# Mutating a nanobody against a plant 6-phosphogluconolactonase

A tyrosine, offering both an aromatic face and a hydrogen-bonding hydroxyl, stood among the greasy strand residues of this site, with more polar loops nearby. The target was a probable 6-phosphogluconolactonase from flowering plants (Mesangiospermae), possibly one domain of it, and the binder was a nanobody. All structures and outcomes here were computed, with predicted complexes judged at their interface, and none was measured.

Target sequence: MFVYVFFELRVPILPNQIYAINDTLPPEGAADDYEARLKQLVWDHVIKVVPTSGLPRFDLMLLGMGPDGHVASLFPGHPLLKETQKWVTHITDSPKPPPERITFTFPVINASAYVAMVVTGPDKAGAVHKALSGGENTGYTDRLPVEMVELEQGEFTWFTDKAAVSMLNEKDTSL

Starting nanobody: QVQLQESGGGLVQAGGSLRLSCAASGNLFDLLLMGWYRQAPGKEREFVAAILLPGVTFYADSVKGRFTISRDNAKNTVYLQMNSLKPEDTAVYYCASIQGGYWGQGTQVTVSS

The predicted pose of the binder on its target:
Amino acid sequence: MFVYVFFELRVPILPNQIYAINDTLPPEGAADDYEARLKQLVWDHVIKVVPTSGLPRFDLMLLGMGPDGHVASLFPGHPLLKETQKWVTHITDSPKPPPERITFTFPVINASAYVAMVVTGPDKAGAVHKALSGGENTGYTDRLPVEMVELEQGEFTWFTDKAAVSMLNEKDTSL
Amino acid sequence: QVQLQESGGGLVQAGGSLRLSCAASGNLFDLLLMGWYRQAPGKEREFVAAILLPGVTFYADSVKGRFTISRDNAKNTVYLQMNSLKPEDTAVYYCASIQGGYWGQGTQVTVSS
Repeated sequence: MFVYVFFELRVPILPNQIYAINDTLPPEGAADDYEARLKQLVWDHVIKVVPTSGLPRFDLMLLGMGPDGHVASLFPGHPLLKETQKWVTHITDSPKPPPERITFTFPVINASAYVAMVVTGPDKAGAVHKALSGGENTGYTDRLPVEMVELEQGEFTWFTDKAAVSMLNEKDTSL
Repeated sequence: QVQLQESGGGLVQAGGSLRLSCAASGNLFDLLLMGWYRQAPGKEREFVAAILLPGVTFYADSVKGRFTISRDNAKNTVYLQMNSLKPEDTAVYYCASIQGGYWGQGTQVTVSS
């Protein structure tokens, strides 16, 4: 099971209080409520923004990845990969259970100051290999969602076990 | 399961220093992002500092330049060096496994004027 996890390091209220809202609202309403809360935190100067875009800038985002290379609830081939206006949106046709989720969009993910990509297990090895070796000889034809994590101004680090990097050659094992 | 034990709290005069320690045990990925929070009487718990393996650090604005978070990965111990302490720093300080949602019991820090 793949879990999307966000950390709010500058807010006294822990980020996991936001997840409780998902059970009381339909997906569209939950996404809109979450975005409204983020906008309030930006207005209150609790969350910094990227000056040029006004996008919220988190100090740290922890992301996992699926075997298909999805991050958050941004799946390969899904129209949400192209979302550029919303900070938080919903999906009702997730290929992985549950089918209804809310997610950060790539603009928000890529506005982060630091992204830690936490990936474990041998079922991730194919997607890790594609993402780290630039797609050559991986069996994937299209760009994976994990490859679309391209920070505007920030640091990106992988945290893996040996099984998840098992398809890398010796030159790539210095993670 | 994660176990966290703070130590090093106490009474100190304004301008003084203290070093807090957090002995941690648990899965490496649960201990990936470690931090310190604090709670003053009548206030909500607030973020102080965090450290990500391999040593990337984050600070609340109120403590930048005065506090330093560090970790010894061989000992699974996280430290908070607190310098130039102010009465406003008086609180119970909690060690946290932030990603895992685990907390220590807390250690009292009291800064007298």

Numbering runs sequentially along each chain, without an antibody scheme. Each mutant was made from, and compared with, the current lead, which at first was the starting nanobody.

## F58→H

F58→H, in CDR2, was predicted to bind more weakly. The phenylalanine had rested against the target's strand residues L60 and Y114, whereas the mutant could not be placed reliably. Histidine is smaller and more polar, and probably covered this greasy surface less well.

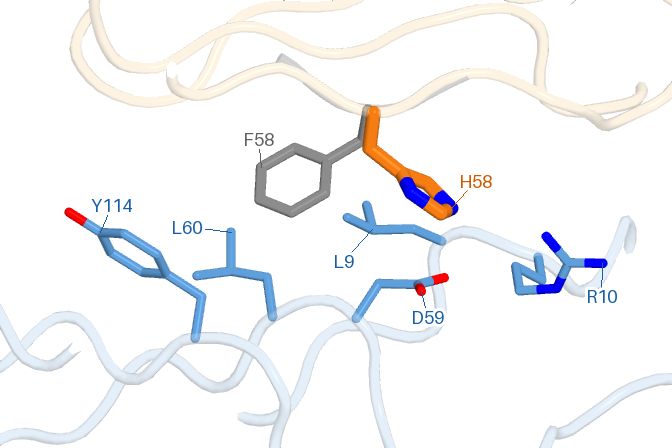
F58→H overlaid on the earlier pose near target L60 and Y114, with the old side chain gray, the new one orange and target residues blue. The close-ups each come from a single predicted structure, whose polar contacts are dashed; the text follows the consensus of the predictions, so the two can differ.

## L32→W/L33→A

The CDR1 mutant L32→W/L33→A ranked lower. Binder L32 had lain against target F159, and L33 against target L60, but the mutant's placement was uncertain. Tryptophan may have crowded one spot, or alanine left a gap at the other; the pair could not separate these possibilities.

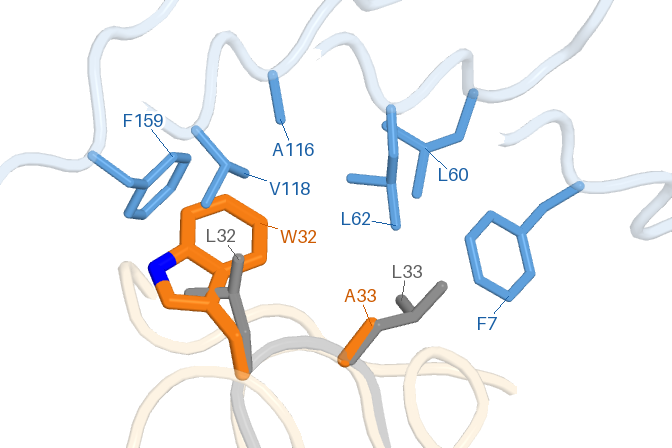
L32→W/L33→A overlaid on the earlier pose, with target L60, V118 and F159.

## F29→Y/I98→R

F29→Y/I98→R was inferior by the score. In CDR1, F29 had touched target V118, T120 and T160, while I98 in CDR3 had no consistent partner. No dependable complex emerged. Both mutations added polarity near a largely nonpolar surface, but neither could be blamed individually.

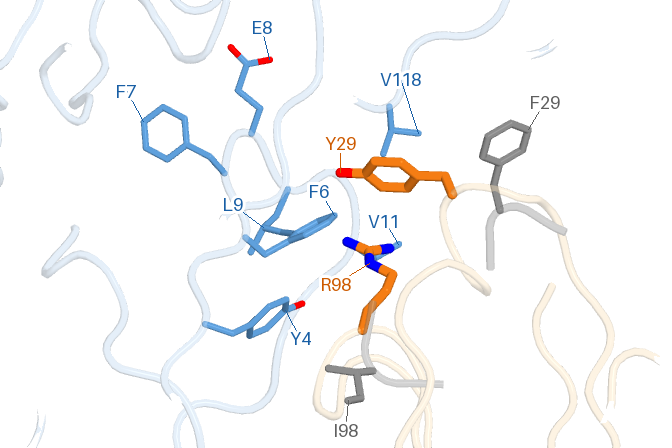
F29→Y/I98→R, with target F6, L9 and V118.

## L33→E

L33→E was expected to be a much weaker binder. Leucine's contact with target L60 gave way to an uncertain pose. Burying a carboxylate against hydrocarbon strips away its water without supplying a partner, a likely source of the penalty.

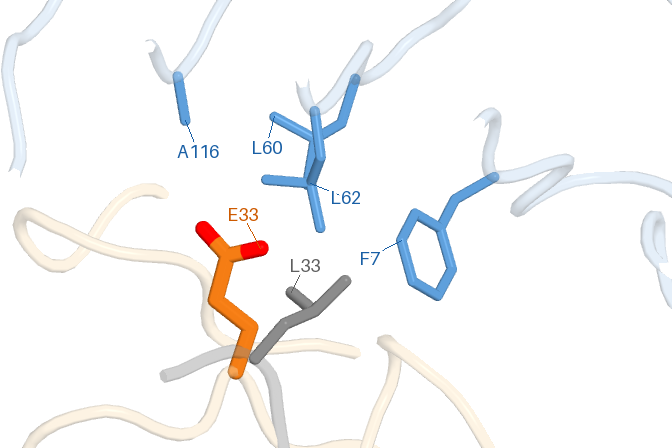
L33→E overlaid on the earlier pose, with target F7, L60 and L62.

## L33→H

L33→H also ranked far lower. The prediction again offered no credible arrangement to replace the contact with target L60. Histidine is usually neutral, so charge alone seemed an incomplete explanation of this position's sensitivity.

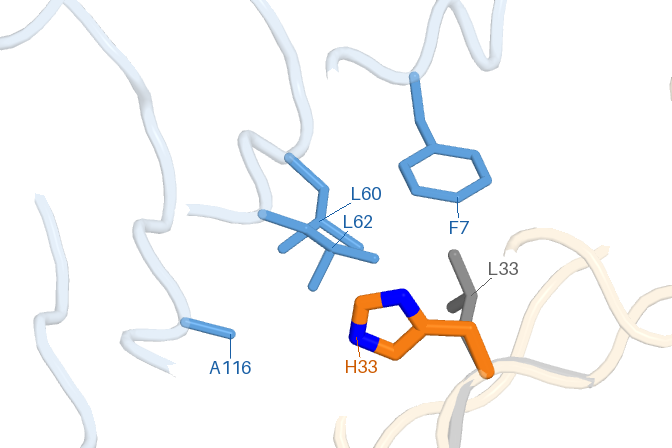
L33→H overlaid on the earlier pose, with target L60, L62 and A116.

## L33→Y

With L33→Y, predicted binding weakened sharply. Tyrosine offered ample nonpolar surface for target L60, yet the complex was not resolved with confidence. Taken together, these substitutions suggested a spot suited to a nonpolar side chain of leucine's size and shape.

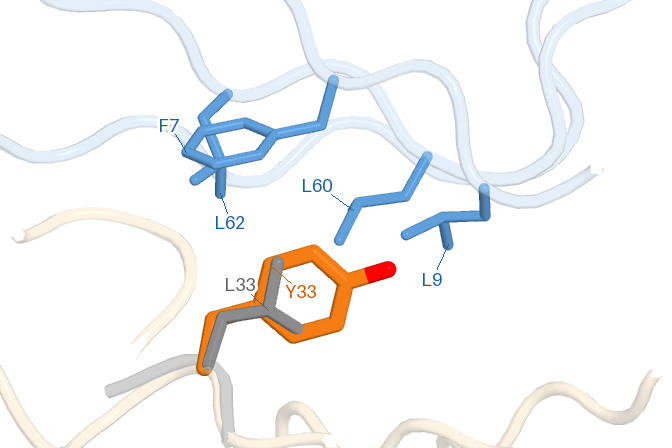
L33→Y overlaid on the earlier pose, with target L9, L60 and L62.

## L53→R

L53→R, in CDR2, was predicted to bind more weakly. The leucine had only grazed target F159, yet the mutant had no trustworthy pose. Losing so slight a contact did not explain the result; arginine's length or charge may have been unwelcome.

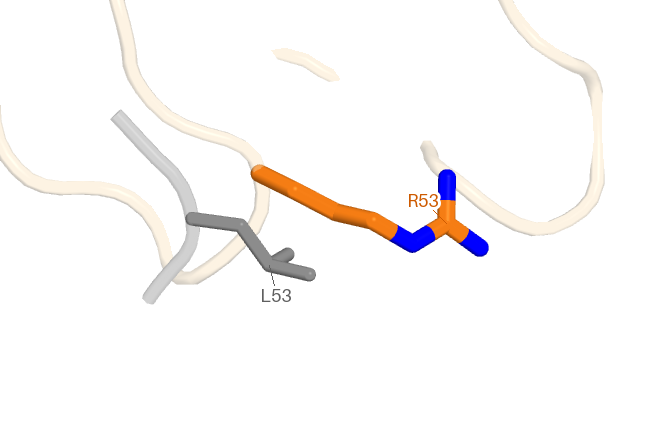
L53→R, with no target residue close enough to be drawn.

## L52→W

The CDR2 mutant L52→W ranked lower. Binder L52 had bridged the target's aromatic strand residues Y114 and F159, and with tryptophan the placement became doubtful. The large, rigid indole was perhaps too bulky for that space.

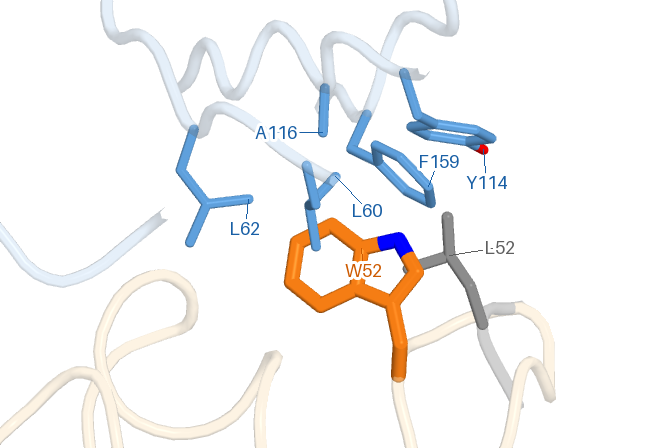
L52→W, with target Y114, A116 and F159.

## F29→L

F29→L was predicted to bind more tightly and became the current lead. Where phenylalanine had met target V118, T120 and T160, leucine merely brushed V118, and the nanobody shifted its pose. Local contacts did not explain the gain. The smaller side chain may have let other residues settle better: binder L33, for example, now reached target F2 and L62 as well as L60.

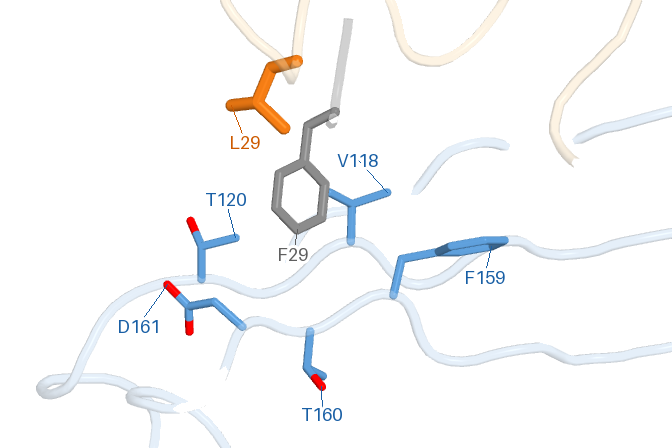
F29→L, with target V118, T120 and T160.

## L33→I/A50→G

L33→I/A50→G was far inferior by the score. Binder L33 had engaged target F2, L60 and L62, and A50 in CDR2 had touched F2, but the mutant could not be positioned securely. Isoleucine branches closer to the backbone than leucine, and glycine removes a methyl group while adding flexibility. Either change could have disturbed the fit.

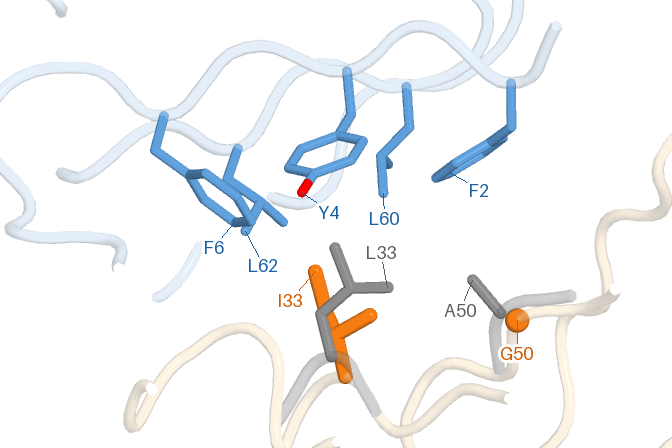
L33→I/A50→G, with target F2, L60 and L62.

## L52→S

L52→S was expected to be a far weaker binder. No reliable pose replaced the one in which leucine spanned target Y114 and F159. Serine was presumably too short and polar to cover those rings. Since tryptophan had also ranked lower, this position seemed to suit a medium-sized hydrophobic residue.

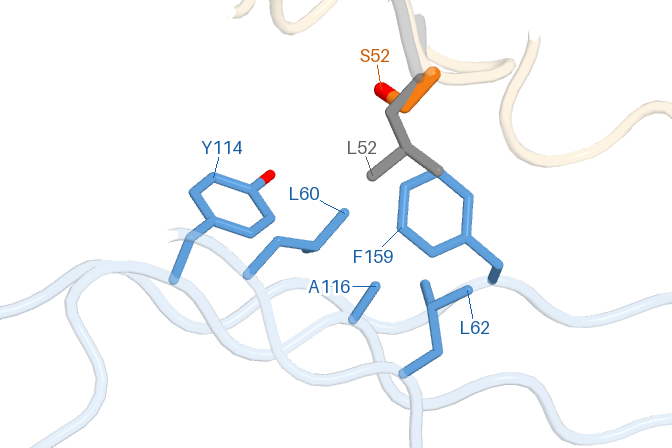
L52→S overlaid on the earlier pose, with target Y114 and F159.

## V56→L

V56→L, in CDR2, ranked about level with the current lead and was not kept. Valine and leucine both leaned on target Y114. Either aliphatic side chain apparently served, and the extra carbon brought no new partner.

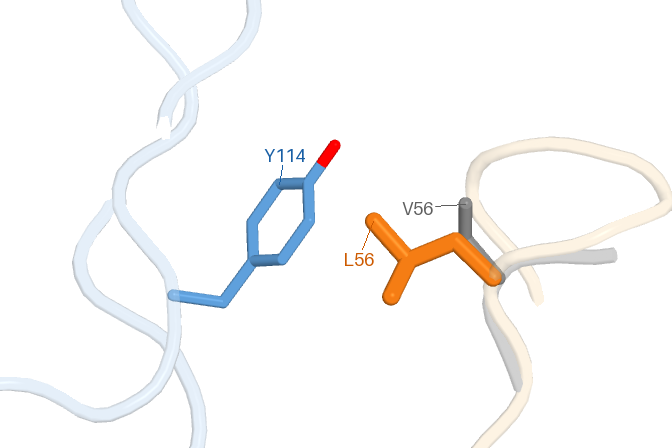
V56→L, with target Y114.

## G101→S

The CDR3 mutation G101→S left predicted binding essentially unchanged and was not adopted. Glycine had skimmed target I13, and serine made no lasting contact. This position probably contributed little to the interface.

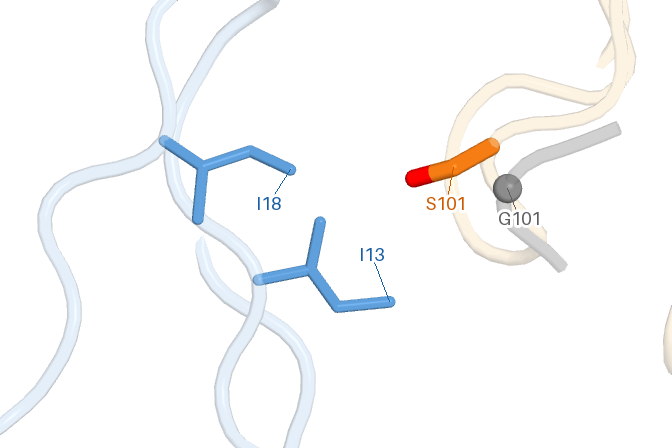
G101→S, with target I13 and I18.

## L53→N

L53→N was on a par with the current lead by the score, so leucine stayed. Binder L53 by now lay against target F159, and asparagine did likewise. The position thus tolerated a neutral polar residue of similar size, although arginine had ranked lower in the starting nanobody.

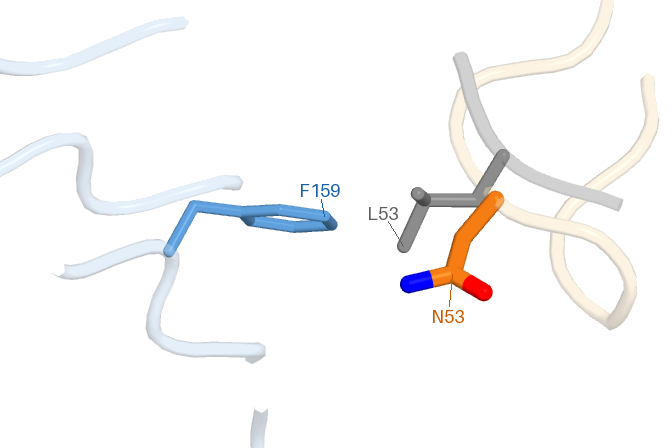
L53→N, with target F159.

## P54→N/Q99→Y

P54→N/Q99→Y was predicted to bind far more tightly and became the current lead. In CDR2, P54 had lost its steady contact with the target when the pose moved earlier. Asparagine hydrogen-bonded to target Y114 and lay against F159, its amide suiting a tyrosine's polar group. In CDR3, Q99 had touched target F6 and L62, whereas tyrosine kept only L62.

The new hydrogen bond was a plausible contributor. However, the pose shifted again and neither mutation was tried alone, so the credit belonged to the pair.

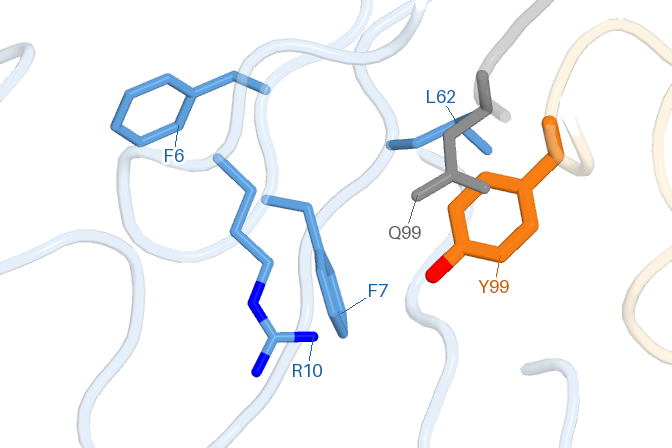
Q99→Y, with target F6, R10 and L62.

## N54→Y

N54→Y ranked far lower. Asparagine's hydrogen bond to target Y114 and its contact with F159 gave way to an unreliable pose. Tyrosine can also form hydrogen bonds, but its hydroxyl lies much farther from the backbone, so its reach and bulk probably did not fit.

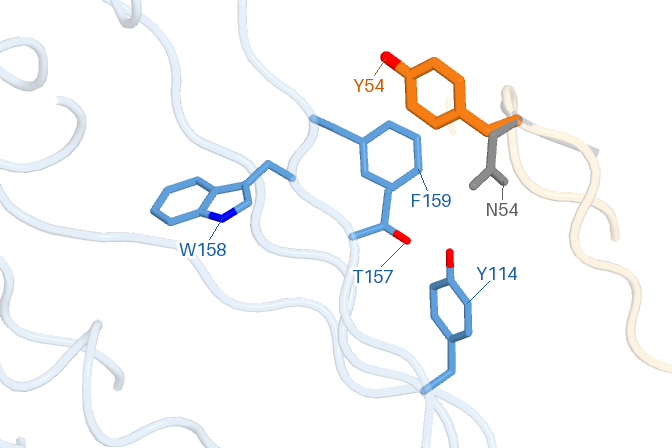
N54→Y overlaid on the earlier pose, with target Y114, T157 and F159.

## A50→M

A50→M was superior by the score and became the current lead. Alanine had by then no stable contact, while methionine reached target F2 and Y4. Its long, flexible side chain suits aromatic neighbours and likely filled unused space.

Contacts also changed elsewhere. Binder D30 gained a salt bridge to target R10, the backbone of binder G100 hydrogen-bonded to that same loop arginine, and binder Y99 met target V118. Meanwhile, binder R45 lost a backbone hydrogen bond to target N16, and binder F58 left target D59. The gain may have reflected this whole rearrangement.

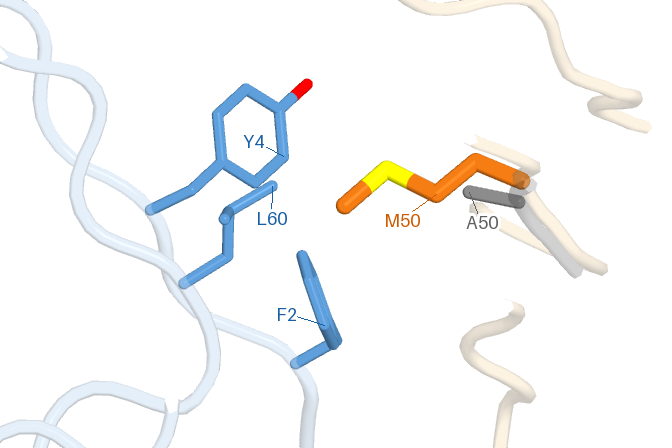
A50→M, with target F2, Y4 and L60.

## Y99→D

Y99→D was predicted to bind more weakly and was discarded. Tyrosine had nestled against target L9 and V118, but aspartate only grazed L62. The links from binder D30 and G100 to target R10 also disappeared. A short, charged residue probably suited these hydrophobic neighbours poorly, and the ring may have helped hold CDR3 in place.

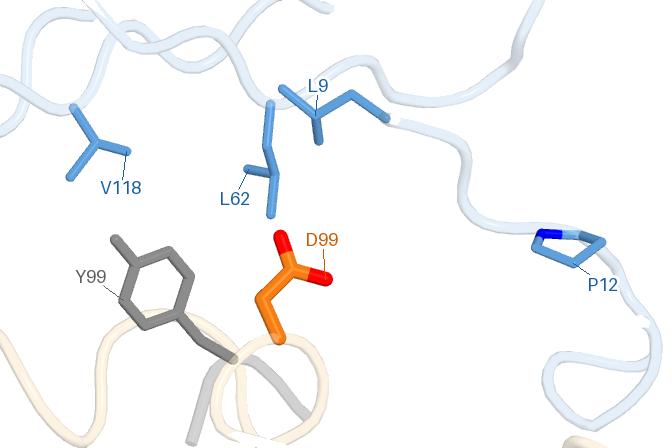
Y99→D, with target L9, L62 and V118.

## The resulting nanobody

The best design overall carried F29→L/A50→M/P54→N/Q99→Y. It ranked far higher than the start, and its interface was predicted with confidence.

Final nanobody: QVQLQESGGGLVQAGGSLRLSCAASGNLLDLLLMGWYRQAPGKEREFVAMILLNGVTFYADSVKGRFTISRDNAKNTVYLQMNSLKPEDTAVYYCASIYGGYWGQGTQVTVSS

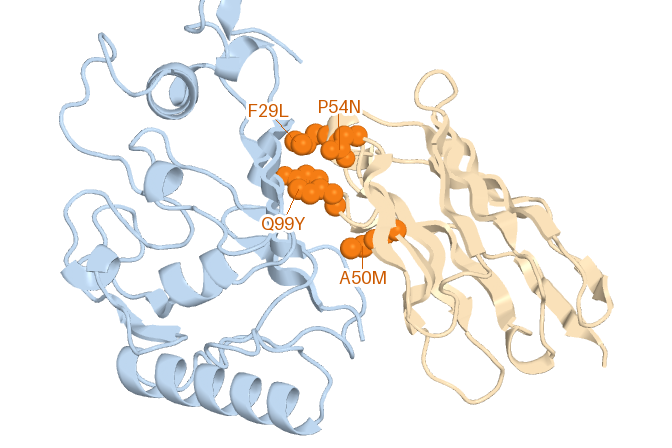
The whole final complex, with the target pale blue, the binder pale orange and side chains that differ from the start as orange spheres.

## What the predictions favored at this site

The predictions favored closely fitted hydrophobic side chains over the target's strands. On the binder, that meant leucine at 33 against target L60, leucine at 52 across Y114 and F159, and phenylalanine at 58 against F2, L60 and Y114. Methionine at 50 reached target F2 and Y4, while tyrosine at 99 covered L9 and V118. Leucine was preferred to phenylalanine at 29, and valine or leucine served at 56.

Polar groups appeared useful where they had partners: binder N54 with target Y114, and binder D30 and the G100 backbone with target R10. The framework also took part, with Y37 hydrogen-bonding to target Y4, E44 to target N16, and Y37, R45 and W103 meeting target L14. These framework residues were never varied, nor was binder K64, which remained near the like-charged target K48.

The predictions argued against charge at binder positions 33 and 99, arginine at 53, histidine at 33 or 58, serine at 52, and large rings at 33, 52 or 54. Side chains matched to the available space were favored over simply adding bulk.